# Recognizing an Asp23/Gls24 family protein with a minibinder

A surface that mixes nonpolar side chains with exposed peptide groups poses a double problem: a partner must cover the former while replacing the hydrogen bonds that the latter make with water. The Asp23/Gls24 family envelope stress response protein from Eubacteriales presents such a site, spread over helix, strand and loop.

Target sequence: MGGSKMSATIQNEMGKIVYSDDYIATIVGCAATECYGVVGMAVAKASDGLWNAIKKENLKKGVRISVDESHRLKIDLNVVVEYGISIYAAASSIIETIRYKVESATGLSVKEVNIIVSGIRVQD

Starting minibinder, 86 residues: SREAYFKAILRSLQEALQESLEGRIKSIRLPSGPGGKERVYPLDPRDPIFNEMIELAWLVVQRGDEEARERLERLLRERFGEEFNQ

Backbone model:
């Protein structure tokens, strides 16, 4: 008996709102690309460790959403960052921005945000 | 193989980044050379040298950048000991 995937849900007196993973992932992807030092999103894990930048219309493909029993979100994202920036500082800023934007847009609680640096772009 | 070695280095550096963002890591597990056993080394991913190591590791893995490989090997030896990567 494995666990099942739960949908992100807000329940109130009027009923409930169910948020699709795609909706949340789009918010996440857009927010991440606005952060300093982020070149773009990457596909989740390439088979050989190489990355490919995701076009703006498909930013959600670099994001994974999971929901726990308390309807809190676990967000995993793959980013490409600019060479020469502080990766730790950039990742910290991305986490803070994503938490703020997702919680503001949905009312859901974000349990954790995991940043996978999937590539580095070198400016010539 | 050398390619597998540097992919393992990169993987370990990325894991250390995530654990540091969670406030836990002061060490990292790295293979000491191609085909070598993993050993645990002190490292704080907030250290600027960590930033340089992960950037160089990506250049090696993405592009086969030989200059980046030589610099990464030098940094690993300087940080983790003379016998590292020899």
């Amino acid at each position: 008996m494995g666990g099942s995937k739960m949908s992100a849900t807000i329940q109130n007196e009027m009923g409930k709102i169910v948020y699709s993973d795609d909706y949340i992932a789009t918010i996440v992807g857009c927010a991440a690309t606005e952060c300093y030092g982020v070149v773009g999103m990457a596909v989740a894990k390439a088979s050989d460790g190489l990355w490919n930048a995701i076009k703006k219309e498909n930013l959600k493909k670099g994001v994974r959403i999971s929901v726990d029993e308390s309807h809190r979100l676990k967000i995993d994202l793959n980013v490409v960052v600019e060479y020469g920036i502080s990766i730790y500082a950039a990742a910290s800023s991305i986490i803070e921005t994503i938490r703020y934007k997702v919680e503001s847009a949905t009312g859901l609680s974000v349990k954790e945000v995991n940043i996978i640096v999937s590539g580095i772009r070198v400016q010539d | 193989s050398r390619e597998a070695y540097f992919k393992a280095i990169l993987r370990s550096l990325q894991e250390a980044l995530q654990e540091s963002l969670e406030g836990r890591i002061k060490s990292i597990r790295l293979p000491s050379g191609p085909g070598g056993k993993e050993r645990v080394y002190p490292l704080d991913p907030r250290d600027p040298i960590f930033n340089e190591m992960i950037e160089l590791a990506w250049l090696v893995v993405q592009r086969g950048d030989e200059e980046a490989r030589e610099r990464l090997e030098r940094l690993l030896r300087e940080r983790f000991g003379e016998e590292f990567n020899q």

All structures and binding effects here are computed by a prediction model, not measured. Each mutant is built on and compared with the template, the best design so far. Target residues are labelled as such, and all others belong to the binder.

## 1. I54L/E55N

In helix 2, Ile54 rests against target Ile87, while Glu55 lies on target Tyr83 and hydrogen-bonds to the backbone of target Gly84. Predicted affinity is essentially unchanged, and the template stays. Both replacements keep these contacts. Leu59 gains contact with target Tyr83 and Ile120, while Asn51 loses its packing against target Ile87, changes that may offset each other.

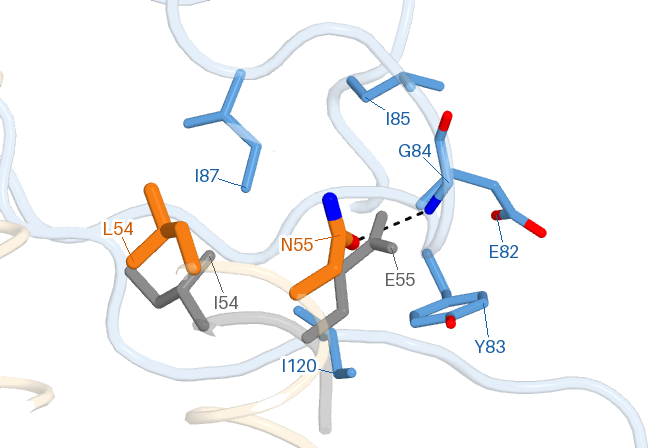
E55N and I54L, with old side chains gray, new ones orange, and target residues including Tyr83, Gly84 and Ile87 blue. The close-ups each come from a single predicted structure, whose polar contacts are dashed; the discussion ignores those that don't recur across predictions.

## 2. Q18S/V61N/R63G

Gln18, in helix 1, hydrogen-bonds to target Asn114 and the backbone of target Ile115. In helix 2, Val61 and Arg63 only graze target Gly49 and Val122, respectively. Computed binding goes down, and the mutant cannot be placed reliably. Serine may be too short to reach the strand, and glycine may loosen the helix, but neither effect is isolated.

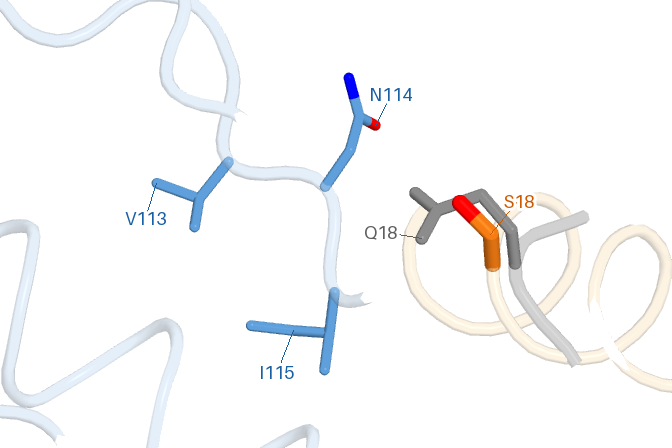
Q18S beside target Val113, Asn114 and Ile115.

## 3. Q18F/R46P

The strand-binding Gln18 changes together with Arg46, a loop residue lying against target Tyr88. This mutant is far inferior by the score, and its position on the target is uncertain. Phenylalanine cannot supply an amide's hydrogen bonds, and proline restricts the loop, so either could be responsible.

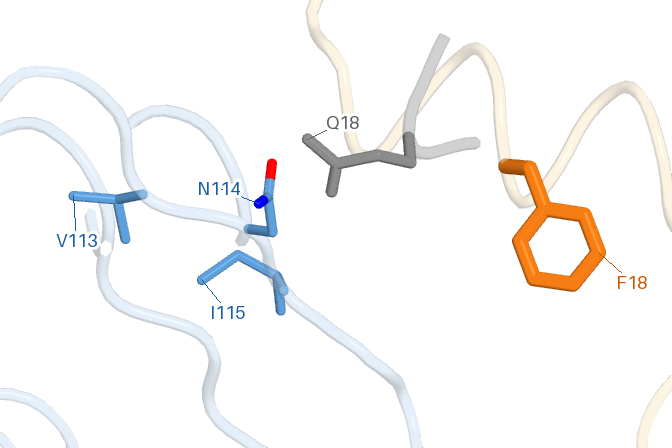
Q18F with target Val113, Asn114 and Ile115.

## 4. E55D/Q62I

Glu55 engages target Tyr83 and Gly84, while Gln62, further along helix 2, brushes target Leu50, Trp51 and Ser118 through Ile120. The modelled interface deteriorates, leaving no dependable geometry. Aspartate may hold its charge awkwardly near the target loop, or isoleucine may remove a useful polar group.

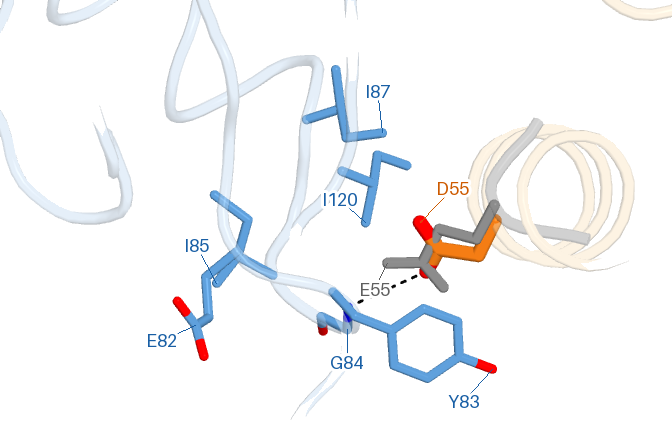
E55D near target Glu82, Tyr83 and Gly84.

## 5. S20Q

Ser20, in helix 1, makes only marginal contact with target Tyr88. With glutamine here, predicted affinity is much lower, and no convincing complex emerges. So faint a contact does not explain the loss. One possibility is that the position has room only for a small side chain.

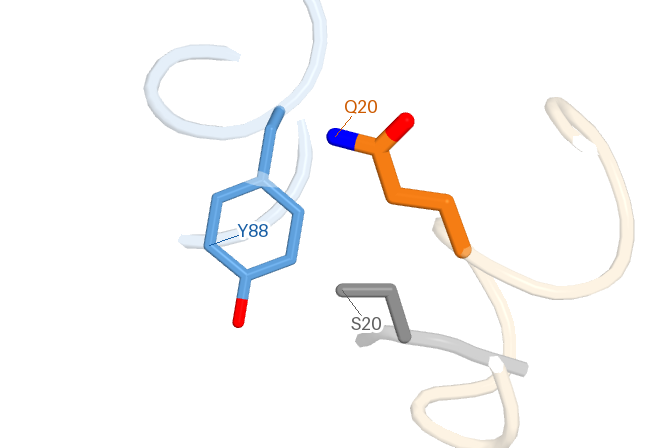
S20Q next to target Tyr88.

## 6. L59E

Leu59, in helix 2, sits at the edge of target Tyr83 and Val122. Computed binding goes down sharply with this single mutation. The binder has no trustworthy placement, but a likely cause is the cost of stripping water from a carboxylate beside largely nonpolar side chains.

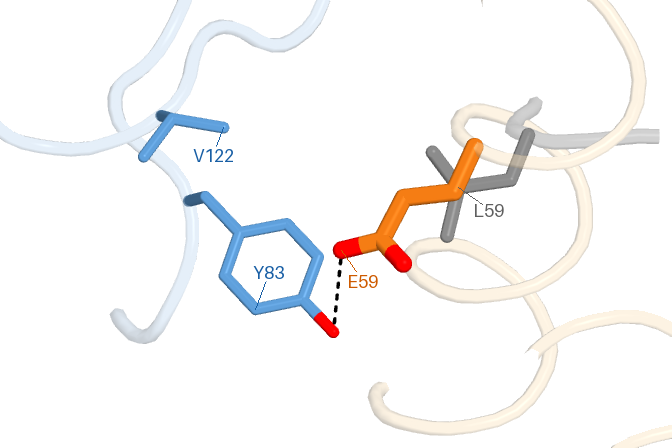
L59E with target Tyr83 and Val122.

## 7. S20R/N51S/L59F

Asn51, in helix 2, hydrogen-bonds to the backbone of target Ile85 and Ile87 and fits against target Ser86 and Ile87. Ser20 and Leu59 make the light contacts just described. By the score, the mutant is greatly inferior, and its binding mode is unresolved. Serine probably cannot bridge both backbone sites, although enlarging residue 20 could be enough, as S20Q suggests.

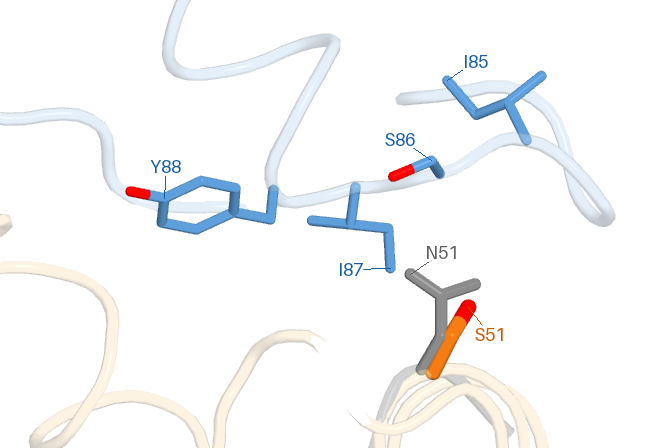
N51S, laid onto the template's pose, with target Ile85, Ser86 and Ile87.

## 8. L21E/E55Y

Leu21, in helix 1, nestles among target Tyr88, Ala91, Ser92 and Ile95, while Glu55 meets the target loop at Tyr83 and Gly84. The modelled interface deteriorates severely, and new contacts cannot be assigned. A charge on the mostly nonpolar face of the target helix is a plausible cause, though tyrosine may also crowd the loop.

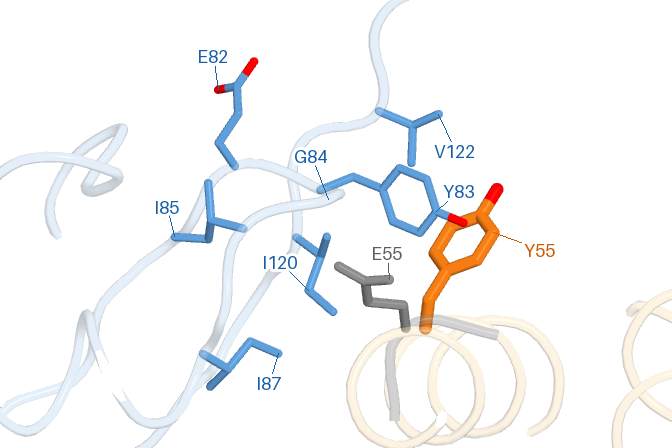
E55Y among target Tyr83, Gly84, Ile87 and Ile120.

## 9. R63V

Arg63, in helix 2, scarcely reaches target Val122. Computed binding holds about level, and the mutation is not carried forward. Valine makes no persistent contact with the target, which suggests that this position contributes little to recognition.

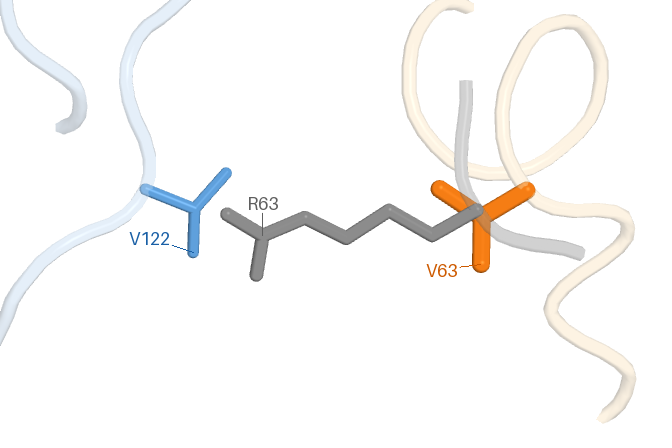
R63V near target Val122.

## 10. R46Y/N51I

Arg46 leans on target Tyr88, and Asn51 bridges the backbone of target Ile85 and Ile87. Predicted affinity is far lower for the double mutant, which finds no well-defined orientation. An isoleucine side chain cannot form hydrogen bonds, so loss of the bridge is a reasonable explanation, with the tyrosine's share unknown.

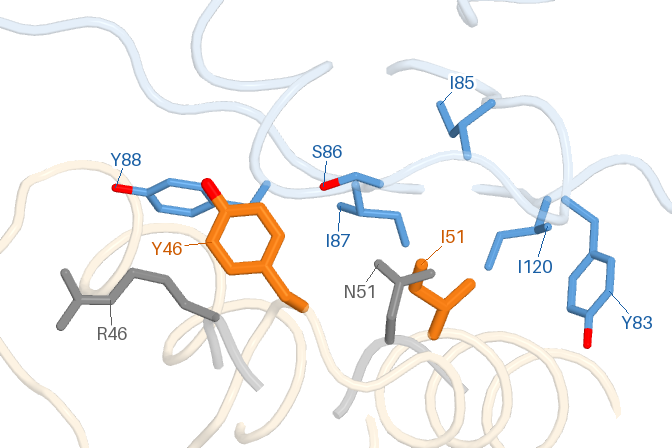
N51I and R46Y with target Ile85, Ser86, Ile87 and Tyr88.

## 11. K7R/S20L/W58V

Trp58, in helix 2, covers target Ser118, Gly119 and Ile120. In helix 1, Lys7 and Ser20 just skim target Asp48 and Tyr88, respectively. Computed binding goes down steeply, with no reliable structure to inspect. Valine may be too short to cover the strand, but the larger residue at position 20 is also suspect.

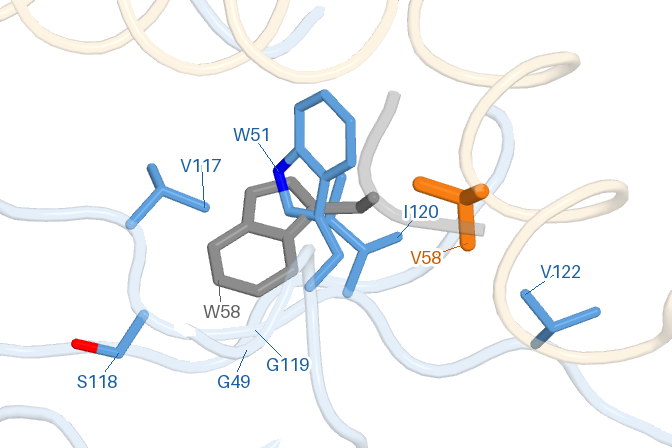
W58V opposite target Ser118, Gly119 and Ile120.

## 12. N51F

Asn51, with its bonds to the backbone of target Ile85 and Ile87, now changes alone. The result is far inferior by the score and cannot be positioned with confidence. Together with the serine and isoleucine mutants, this points to a need for a compact amide, which can both donate and accept hydrogen bonds.

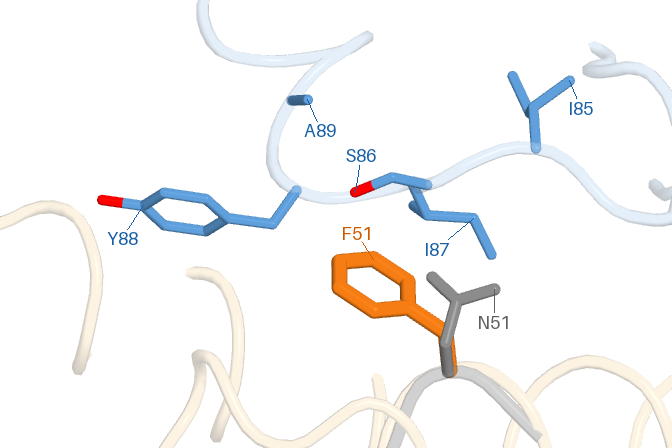
N51F, overlaid on the template's pose, beside target Ile85, Ser86 and Ile87.

## 13. E22A

Glu22, in helix 1, holds its carboxylate close to that of target Glu112. Predicted affinity is higher with alanine, and this mutant becomes the template. Ala22 has no lasting target contact, and Gln18 no longer packs against target Asn114. The gain therefore most likely comes from removing repulsion between like charges.

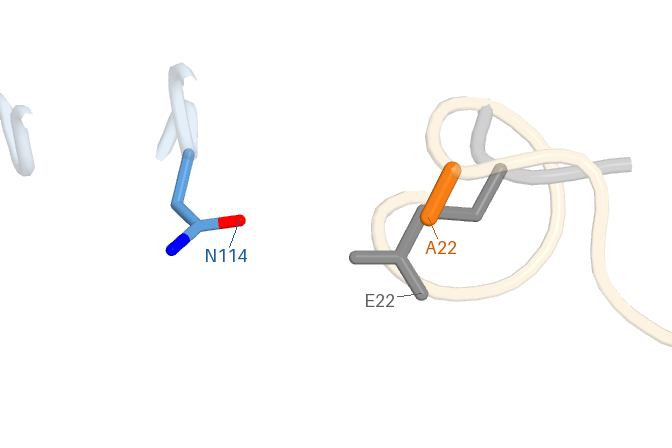
E22A with target Asn114.

## 14. Q18N/W58L/L59V

In the E22A template, Gln18 hydrogen-bonds to the backbone of target Ile115, Trp58 lies over target Gly119 and Ile120, and Leu59 grazes target Tyr83 and Val122. The modelled interface improves, and all three mutations are carried forward.

Asn18 keeps the backbone bond and rests against target Asn114. Leu58 retains the tryptophan's partners and adds target Val117, while Val59 remains peripheral. Smaller side chains of similar polarity may let the helices settle more closely, though no single mutation can be credited.

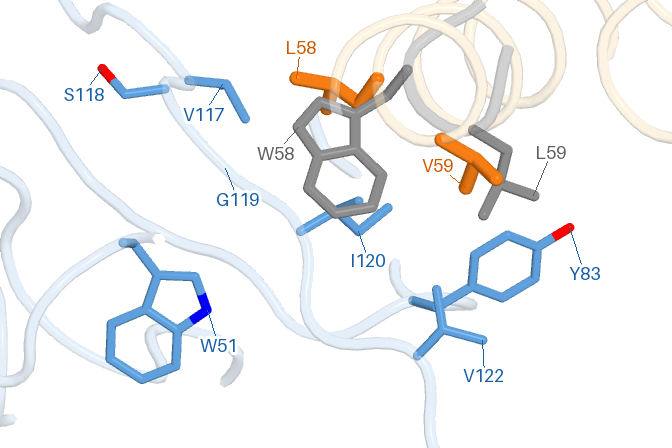
W58L and L59V with target Tyr83, Val117, Gly119, Ile120 and Val122.

## 15. I54F/E55Q

Ile54 contacts target Ile87. Glu55 touches target Tyr83 and Ile120 and bonds to the backbone of target Gly84. Computed binding goes up, and the pair joins the template.

Gln55 keeps those interactions, adds packing against target Ile87, and gains a backbone bond to target Ile85. Phe54 only brushes target Ile87. In helix 1, Leu17 trades target Tyr88 for target Ile87 and Val117, while Asn18 meets target Ile116 and gives up target Asn114 and its bond to target Ile115. Glutamine's ability to donate hydrogen bonds may suit the loop, but its effect cannot be separated from that of phenylalanine.

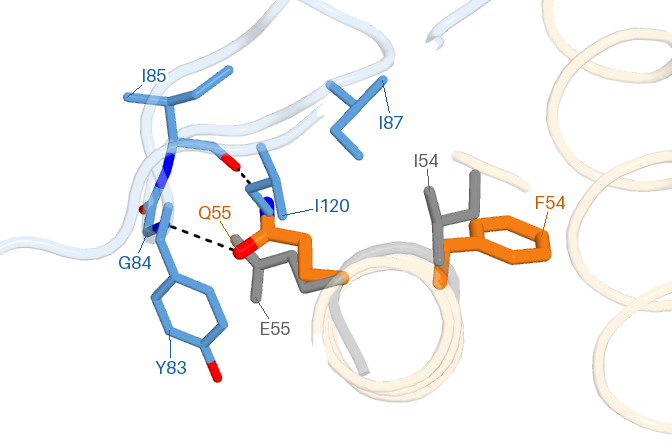
E55Q and I54F with target Tyr83, Gly84, Ile85, Ile87 and Ile120.

## 16. L17E/N18E

Leu17 now sits against target Ile87 and Val117, while Asn18 contacts target Ile116 and hydrogen-bonds to the backbone of target Val117. Predicted affinity is lower, so the template is retained.

Glu17 lies against target Tyr88 instead, and Glu18 hardly reaches the strand. Leu21 shifts from target Ile87 and Ile115 toward target Ser92 and Ile95, Phe54 closes on target Ile87, and the loop residue Arg24 loses its hydrogen bond to target Asn114. The carboxylates probably resist burial, drawing helix 1 away from the strand.

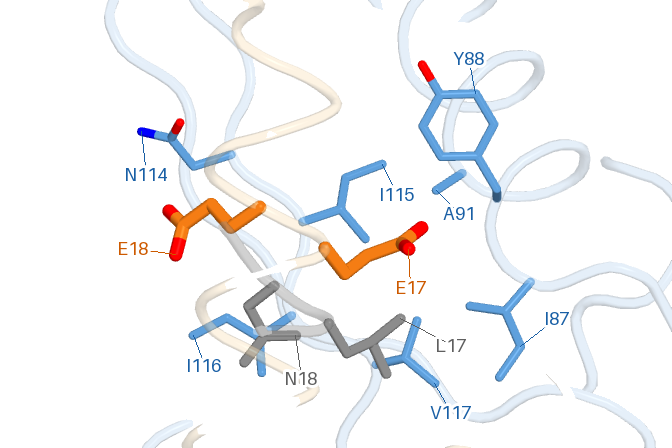
L17E and N18E with target Ile87, Tyr88 and Asn114 through Val117.

## The resulting design

The best design is mutant 15, which carries Q18N/E22A/I54F/E55Q/W58L/L59V. It is far superior to the starting design by the score, and its interface is predicted with confidence.

Final sequence: SREAYFKAILRSLQEALNESLAGRIKSIRLPSGPGGKERVYPLDPRDPIFNEMFQLALVVVQRGDEEARERLERLLRERFGEEFNQ

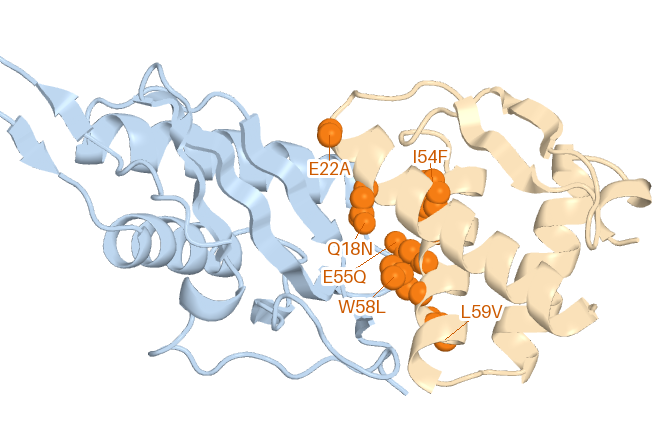
The whole final complex, with the target pale blue, the binder pale orange, and side chains that differ from the start as orange spheres.

## What this target asks of a binder

The predictions favor neutral amides facing the target's exposed backbone. Asn51, the best supported, bonds to target Ile85 and Ile87, Gln55 to target Gly84 and Ile85, and Asn18 to target Val117. Gln62 bonds to the backbone of target Ile120 and also to target Trp51.

Alongside these, the models favor moderately sized aliphatic residues: Leu17 and Leu21 around target Ile87 and its helix and strand neighbours, Leu58 on target Ile120, and Val59 on target Tyr83. From the loops, Pro45 and Arg46 cover target Tyr88, and Arg24 bonds to target Asn114.

Single mutations argue against an acid at position 22, near target Glu112, or at position 59, and for keeping Ser20 and Asn51. Combined mutations suggest, less firmly, avoiding acids at positions 17, 18 and 21 and aromatic rings at 18 and 55. Overall, predicted affinity is highest when amides satisfy the backbone, leucines cover the nonpolar patches, and negative charge stays away from both.